# Reviewing a nanobody against cytochrome c oxidase assembly factor 6

The target is cytochrome c oxidase assembly factor 6 from Sordariomycetes.

Target sequence: MALLGLFKSEDEKRADELRQGTAVPKRAERQRCWDSRDKYFACLDKAGIIDALKDDKAAAKACKSESNEFEQNCAAQWVTHFKKYRLANYQKEQRLKALEAQGAVKMDSQVNFK

Starting nanobody, numbered sequentially along the chain: AVQLQASGGGFVQPGGSLRLSCAASGFISSINGMGWFRQAPGKEREFVSYIPILVDFAYYEDSVKGRFTISRDNSKNTVYLQMNSLRAEDTATYYCAATGSPNPVFEPEEYDYWGQGTQVTVSS

A model of the two together, with the target as the first chain:
Amino acid sequence: MALLGLFKSEDEKRADELRQGTAVPKRAERQRCWDSRDKYFACLDKAGIIDALKDDKAAAKACKSESNEFEQNCAAQWVTHFKKYRLANYQKEQRLKALEAQGAVKMDSQVNFK
Amino acid sequence: AVQLQASGGGFVQPGGSLRLSCAASGFISSINGMGWFRQAPGKEREFVSYIPILVDFAYYEDSVKGRFTISRDNSKNTVYLQMNSLRAEDTATYYCAATGSPNPVFEPEEYDYWGQGTQVTVSS
């Protein structure tokens, strides 16, 4: 009964390697990850969830299918990083909007990374 | 436009260390990630390392994993490459590059801005 679990197809082996982060992803594999990420983030946008790591229970409840697909197509390390990146980018945009509302210099002026 | 200034190259014996720096200026709010590439004479420019600007994550080409460390100081708009345990095959011109892509990218054509390069020579 366990014999079939010992012989994975080449596609299954590749997918495991990508999820574990042991393989360098090809462009098509990166695109599948990015596409599933975008679907998940669009779902989070509709649900009003900004910080998917802090609000992980709400995110999992509102966007279960999209979260599962995202995690299936991306290495776990990438899933965490994209969630952190989304929050960080939102915070950056809020700071820039606040500066514009105060009449600050045009957005193409030099600012610090962050 | 974004300007990148790379520095820190030099001559070092095998097993030695160097720290490269890349300072960014200009319209840097458009940058989402920075990386290092290297090119030996007669060879293609190859990926070395990548770091996103907004989060702590790093990617390394397999031959440098465990020896090189990429880092950043966002208050100085600067990215660093700490190169330890250097080998003769690490000899190359090292280029820093920046991308507006929100995704990690590993090919030279995916980068929008390039520094002048700094020479690293590893020989006894």

All structures and binding outcomes here are computer predictions, not measurements.

## The CDR loops around target Trp78, Arg37 and Tyr85

Relative to the starting design, the F57N mutant does essentially nothing to predicted binding. In CDR2, Phe57 rests against target Gln77, Trp78 and His81, whereas asparagine only grazes Gln77, His81 and Lys84. The contacts do not explain why losing the ring costs so little. Phe57 stays.

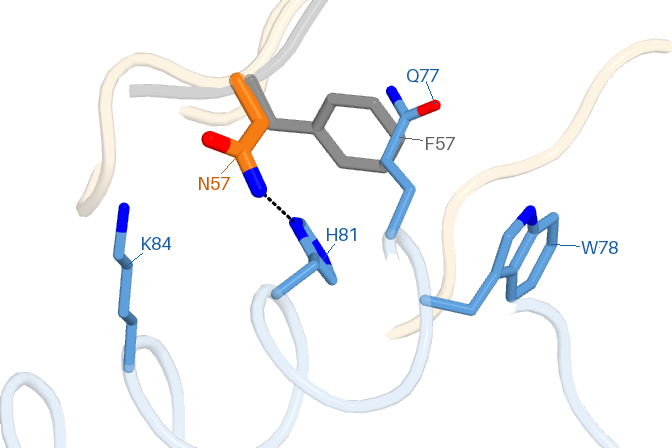
F57N, with the old side chain in gray, the new one in orange, and target Gln77, Trp78, His81 and Lys84 in blue. The close-ups each come from a single predicted structure, whose polar contacts are dashed; the text counts only contacts that most of the models share.

The N103V mutant looks like a step backward in predicted binding. Asn103 in CDR3 lies against target Trp34 and hydrogen-bonds to Arg37. Valine's side chain cannot make that bond, a plausible cause, although the mutant's pose is too uncertain to inspect.

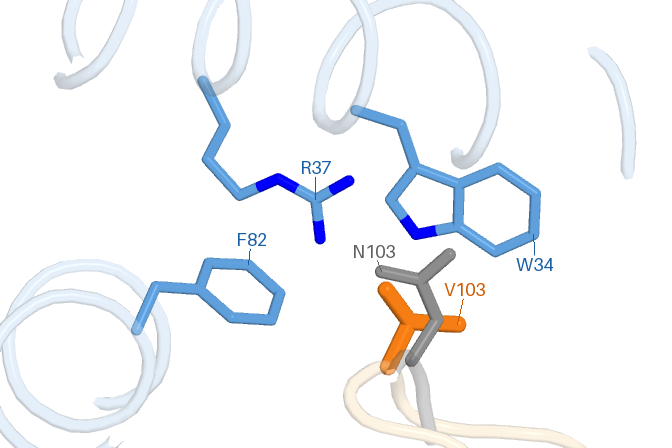
N103V beside target Trp34, Arg37 and Phe82.

The N32D mutant brings no predicted gain or loss and is set aside. Asn32 in CDR1 hydrogen-bonds to target Tyr85. Aspartate keeps the contact without the bond, which suggests that the bond contributes little.

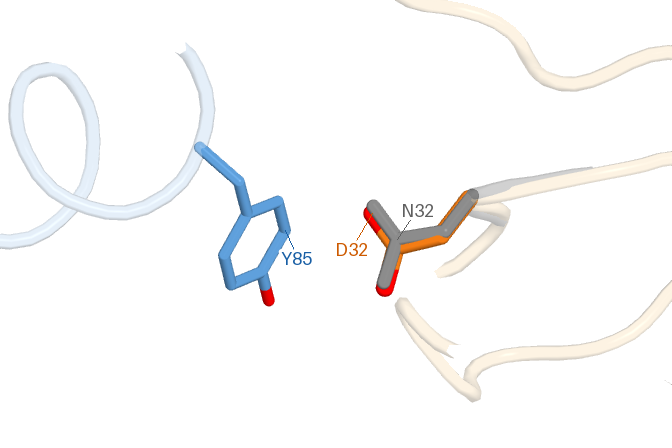
N32D near target Tyr85, with the old binder laid onto the new pose.

Predicted binding after N103Q is weaker. Glutamine preserves the amide that asparagine offers target Arg37 but carries it one carbon farther out, and no reliable pose emerges. Reach may matter here as well as polarity.

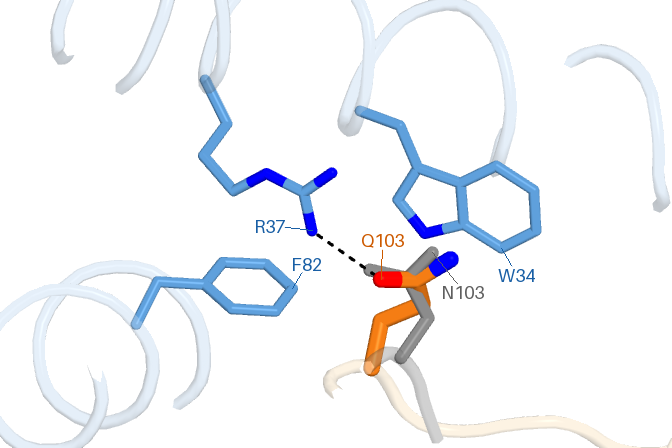
N103Q with target Trp34, Arg37 and Phe82.

For Y59F, computed affinity is similar to that of the start, which remains the best design so far. This CDR2 residue loses its hydrogen bond to target Trp78 but keeps its ring against it, while binder Pro104 gains contact with target Trp34. The hydroxyl appears dispensable.

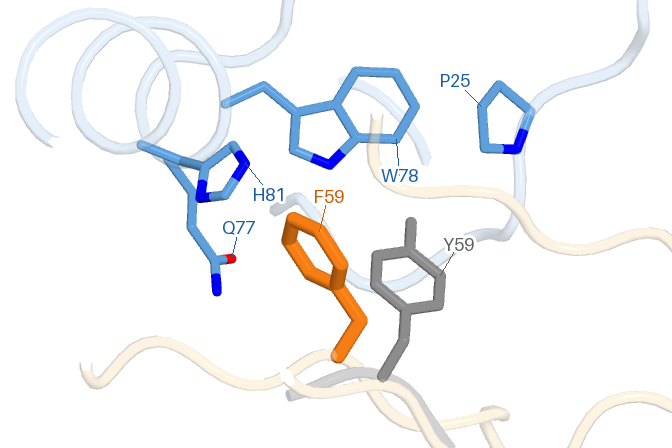
Y59F among target Pro25, Gln77, Trp78 and His81.

## CDR3 and CDR2 near target Arg30, Trp34 and His81

The call for F106L is that predicted binding is up. Phe106 in CDR3 touches target Arg30 and Trp78, while leucine touches only Arg30. The pose shifts: binder Tyr50 and Pro52 meet target Trp78, binder Leu54 reaches target His81, and binder Val55 leaves target Lys84. The smaller side chain may let the nanobody settle differently around the tryptophan. F106L is carried forward.

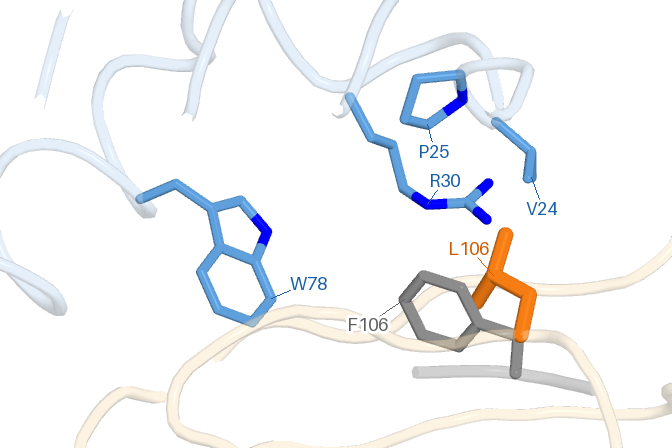
F106L beside target Val24, Pro25, Arg30 and Trp78.

Added to this new best design, P104I does essentially nothing to modelled binding and is not kept. Both residues at this CDR3 position touch target Trp78 and hydrogen-bond through their backbone to Arg30. Isoleucine trades packing against target Trp34 for packing against Arg30, apparently an even exchange.

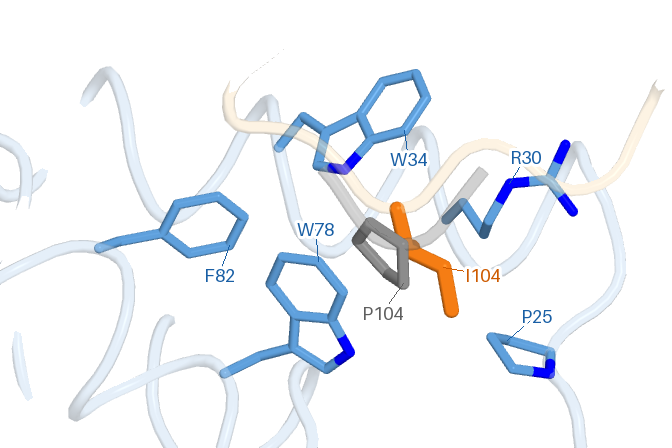
P104I among target Pro25, Arg30, Trp34, Trp78 and Phe82.

The L106D mutant looks like a setback for predicted binding. Aspartate forms a salt bridge with target Arg30, where leucine simply lay against it. However, that arginine loses its hydrogen bond to the backbone of binder Pro104 and its salt bridge with binder Glu107. The new charge seems to compete with existing partners, and Leu106 stays.

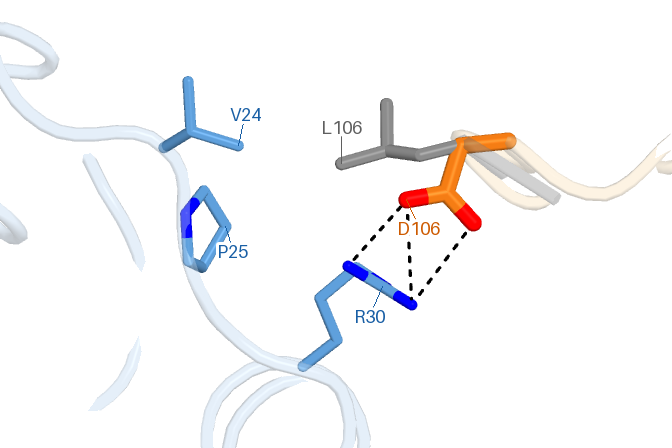
L106D with target Val24, Pro25 and Arg30.

The V55L mutant offers neither gain nor loss in computed binding, so valine remains. In CDR2, Val55 now touches target Thr80 and His81, whereas leucine reaches Gln77, Trp78 and His81. Losses nearby may offset this, as binder Asn32 leaves target Tyr85 and binder Leu54 leaves target His81 and Lys84.

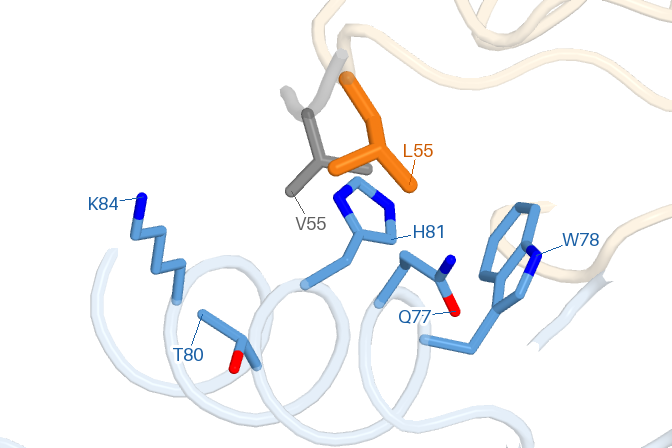
V55L alongside target Gln77, Trp78, Thr80, His81 and Lys84.

Binding after N103S is predicted to be far weaker, and the mutant cannot be placed on the target with confidence. Serine is polar but may be too short to cover target Trp34 and reach Arg37 as asparagine does. With valine and glutamine also faring worse, the site appears to need both asparagine's length and its chemistry.

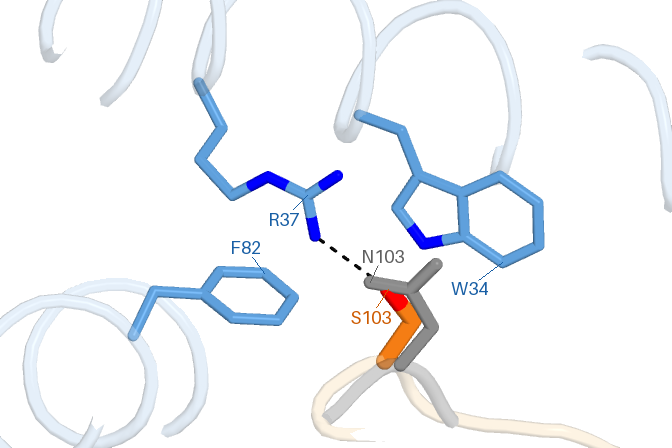
N103S near target Trp34, Arg37 and Phe82.

## CDR2 along the target helix from Gln77 to Tyr85

For P52N, predicted affinity is higher than for the best design so far. Pro52 in CDR2 touches target Trp78, whereas asparagine lies against His81 and Tyr85 in a shifted pose. Binder Ala24 gains contact with target Phe113, and binder Ile28 with Asn112 and Phe113. Meanwhile, binder Asn32, Tyr50 and Leu54 let go of target Tyr85, Trp78 and His81, respectively. Removing the rigid proline may help the nanobody engage the helix and the target's terminal loop together. P52N is carried forward with F106L.

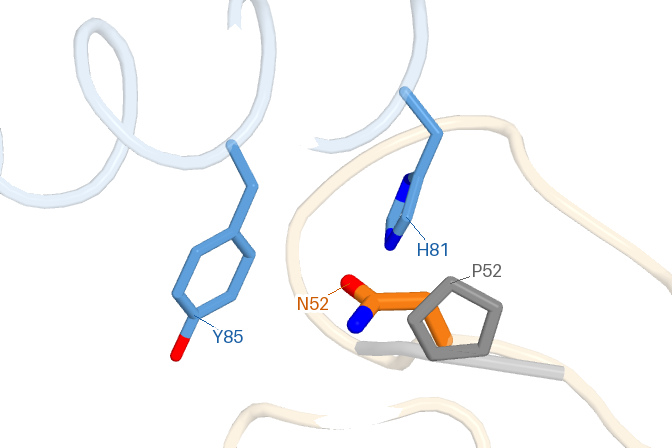
P52N beside target His81 and Tyr85, with the old binder laid onto the new pose.

The call for F57Y is that modelled binding is sharply down. Tyrosine keeps the contacts with target Gln77, Trp78 and His81 and even adds a hydrogen bond to Trp78. Elsewhere, binder Val55 trades target Tyr85 for Lys84, and binder Ile28 and Leu54 lose target Asn112 and Asn89, respectively. Accommodating the hydroxyl may disturb the wider interface, though these changes hardly explain so large a drop.

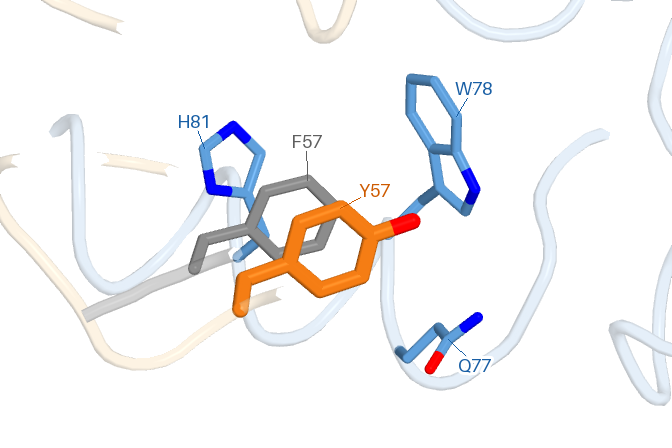
F57Y against target Gln77, Trp78 and His81.

Tried on the design carrying F106L and P52N, Y59F does essentially nothing to predicted binding and is left out. Either ring touches target Val24 and Trp78. Binder Val55 gains target Lys84, while binder Pro104 and Leu106 lose target His81 and Pro25, and binder Glu110 loses its salt bridge to target Arg30. Again, the ring seems sufficient.

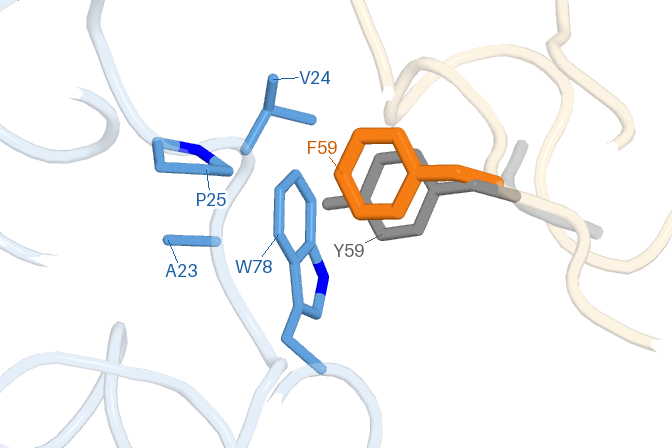
Y59F with target Ala23, Val24, Pro25 and Trp78.

## Around target Pro25, Arg27 and Trp78

The L106W mutant looks like a large step backward in predicted binding. Tryptophan keeps leucine's contacts with target Pro25 and Arg30 and adds Trp78, but binder Phe57 loses target Gln77 and binder Glu107 loses target Arg27. Both aromatic residues seen here reach target Trp78 and fare worse than leucine, suggesting that their bulk hinders the fit.

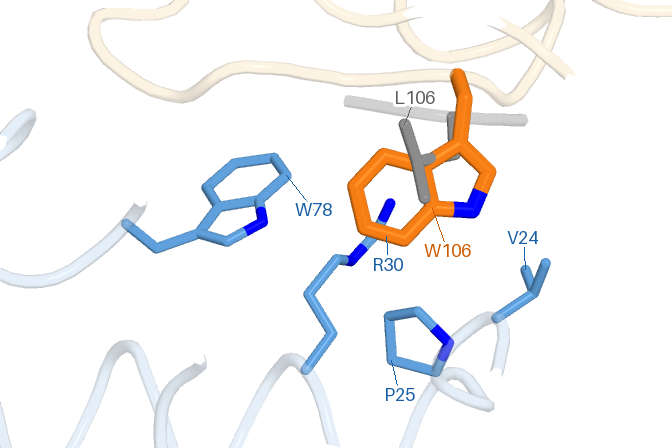
L106W among target Val24, Pro25, Arg30 and Trp78.

The F57S mutant is one to drop, as it is predicted to bind worse. Serine still touches target Trp78 and His81 and hydrogen-bonds to the latter, but loses Gln77. Binder Val55 moves from target Tyr85 to His81 and Lys84, and binder Ser29 gains a backbone hydrogen bond with target Lys92, while CDR3 loses contact with target His81 and Pro25. Since asparagine is tolerated in the starting design, the ring's value may depend on the pose.

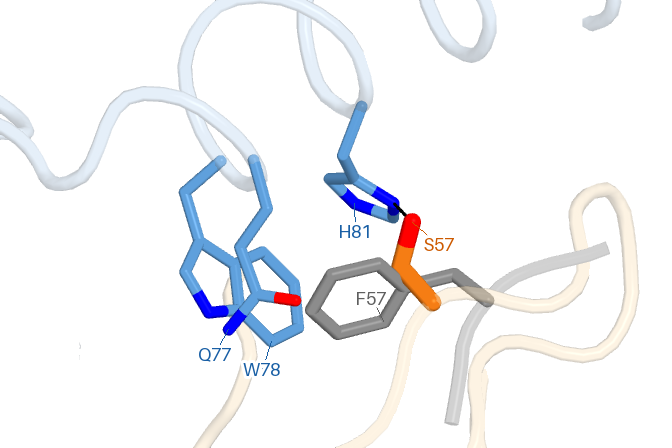
F57S beside target Gln77, Trp78 and His81.

Predicted binding after E109D is stronger. Both acids at this CDR3 position form a salt bridge with target Arg27, but with aspartate, binder Glu110 forms one too. The shorter side chain may allow the neighboring acids to share the arginine. The replacement is carried forward.

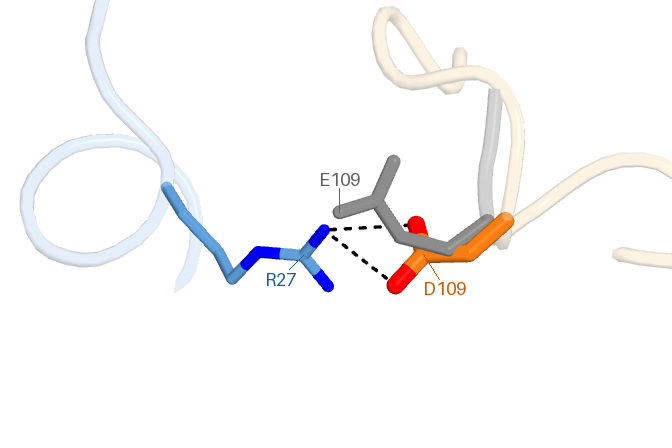
E109D next to target Arg27.

For Y59L, computed affinity is lower than for the best design so far, so Tyr59 stays. Leucine keeps contact with target Trp78 but not Val24. Binder Leu106 also loses target Pro25, while binder Asn77 gains target Asn112. Because phenylalanine is tolerated, the likely need is a ring that spans target Val24 and Trp78.

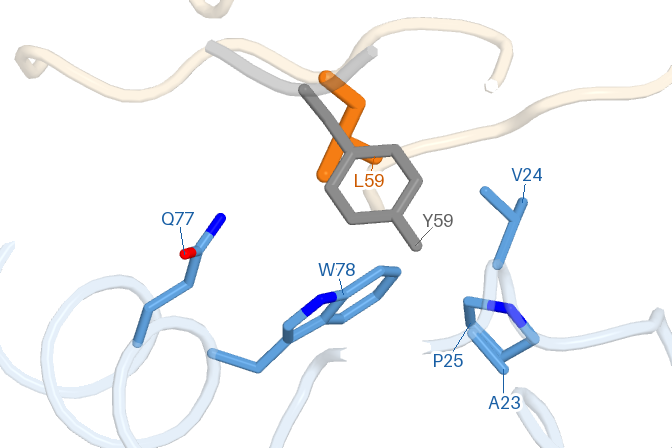
Y59L among target Ala23, Val24, Pro25, Gln77 and Trp78.

## The interface as a whole

The best design overall combines P52N, F106L and E109D. It is predicted to bind far better than the start, and its interface is modelled with confidence.

Final sequence: AVQLQASGGGFVQPGGSLRLSCAASGFISSINGMGWFRQAPGKEREFVSYINILVDFAYYEDSVKGRFTISRDNSKNTVYLQMNSLRAEDTATYYCAATGSPNPVLEPDEYDYWGQGTQVTVSS

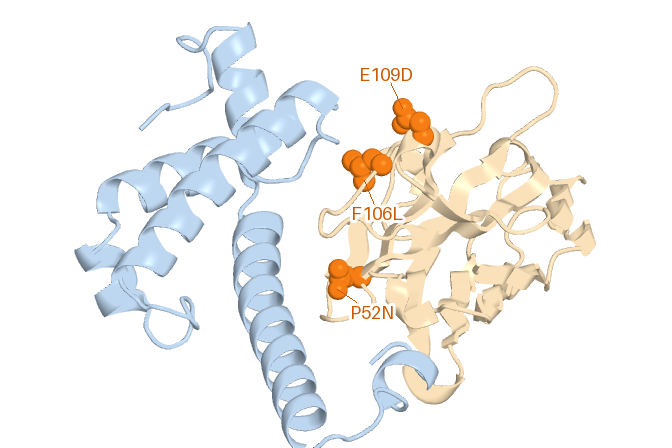
The final complex, with the target in pale blue, the binder in pale orange, and the side chains from P52N, F106L and E109D as orange spheres.

In CDR3, the predictions favor Asn103 against target Trp34 and Arg37, where every replacement tried does worse. They prefer a medium-sized aliphatic residue, Leu106, beside target Pro25 and Arg30, and the acidic pair Asp109 and Glu110 at target Arg27.

In CDR2, they favor Asn52 over proline near target His81 and Tyr85, Phe57 against target Gln77, Trp78 and His81, and an aromatic ring at position 59. Binder positions 32, 55 and 104 each tolerate the one replacement tried. Framework, CDR1 and CDR2 residues also surround target Phe113, though no mutant tests that patch directly.

The predictions argue against an aromatic or acidic residue at binder position 106, tyrosine or serine at 57, and leucine at 59. They also caution against adding a hydrogen bond or salt bridge that displaces contacts the binder already makes.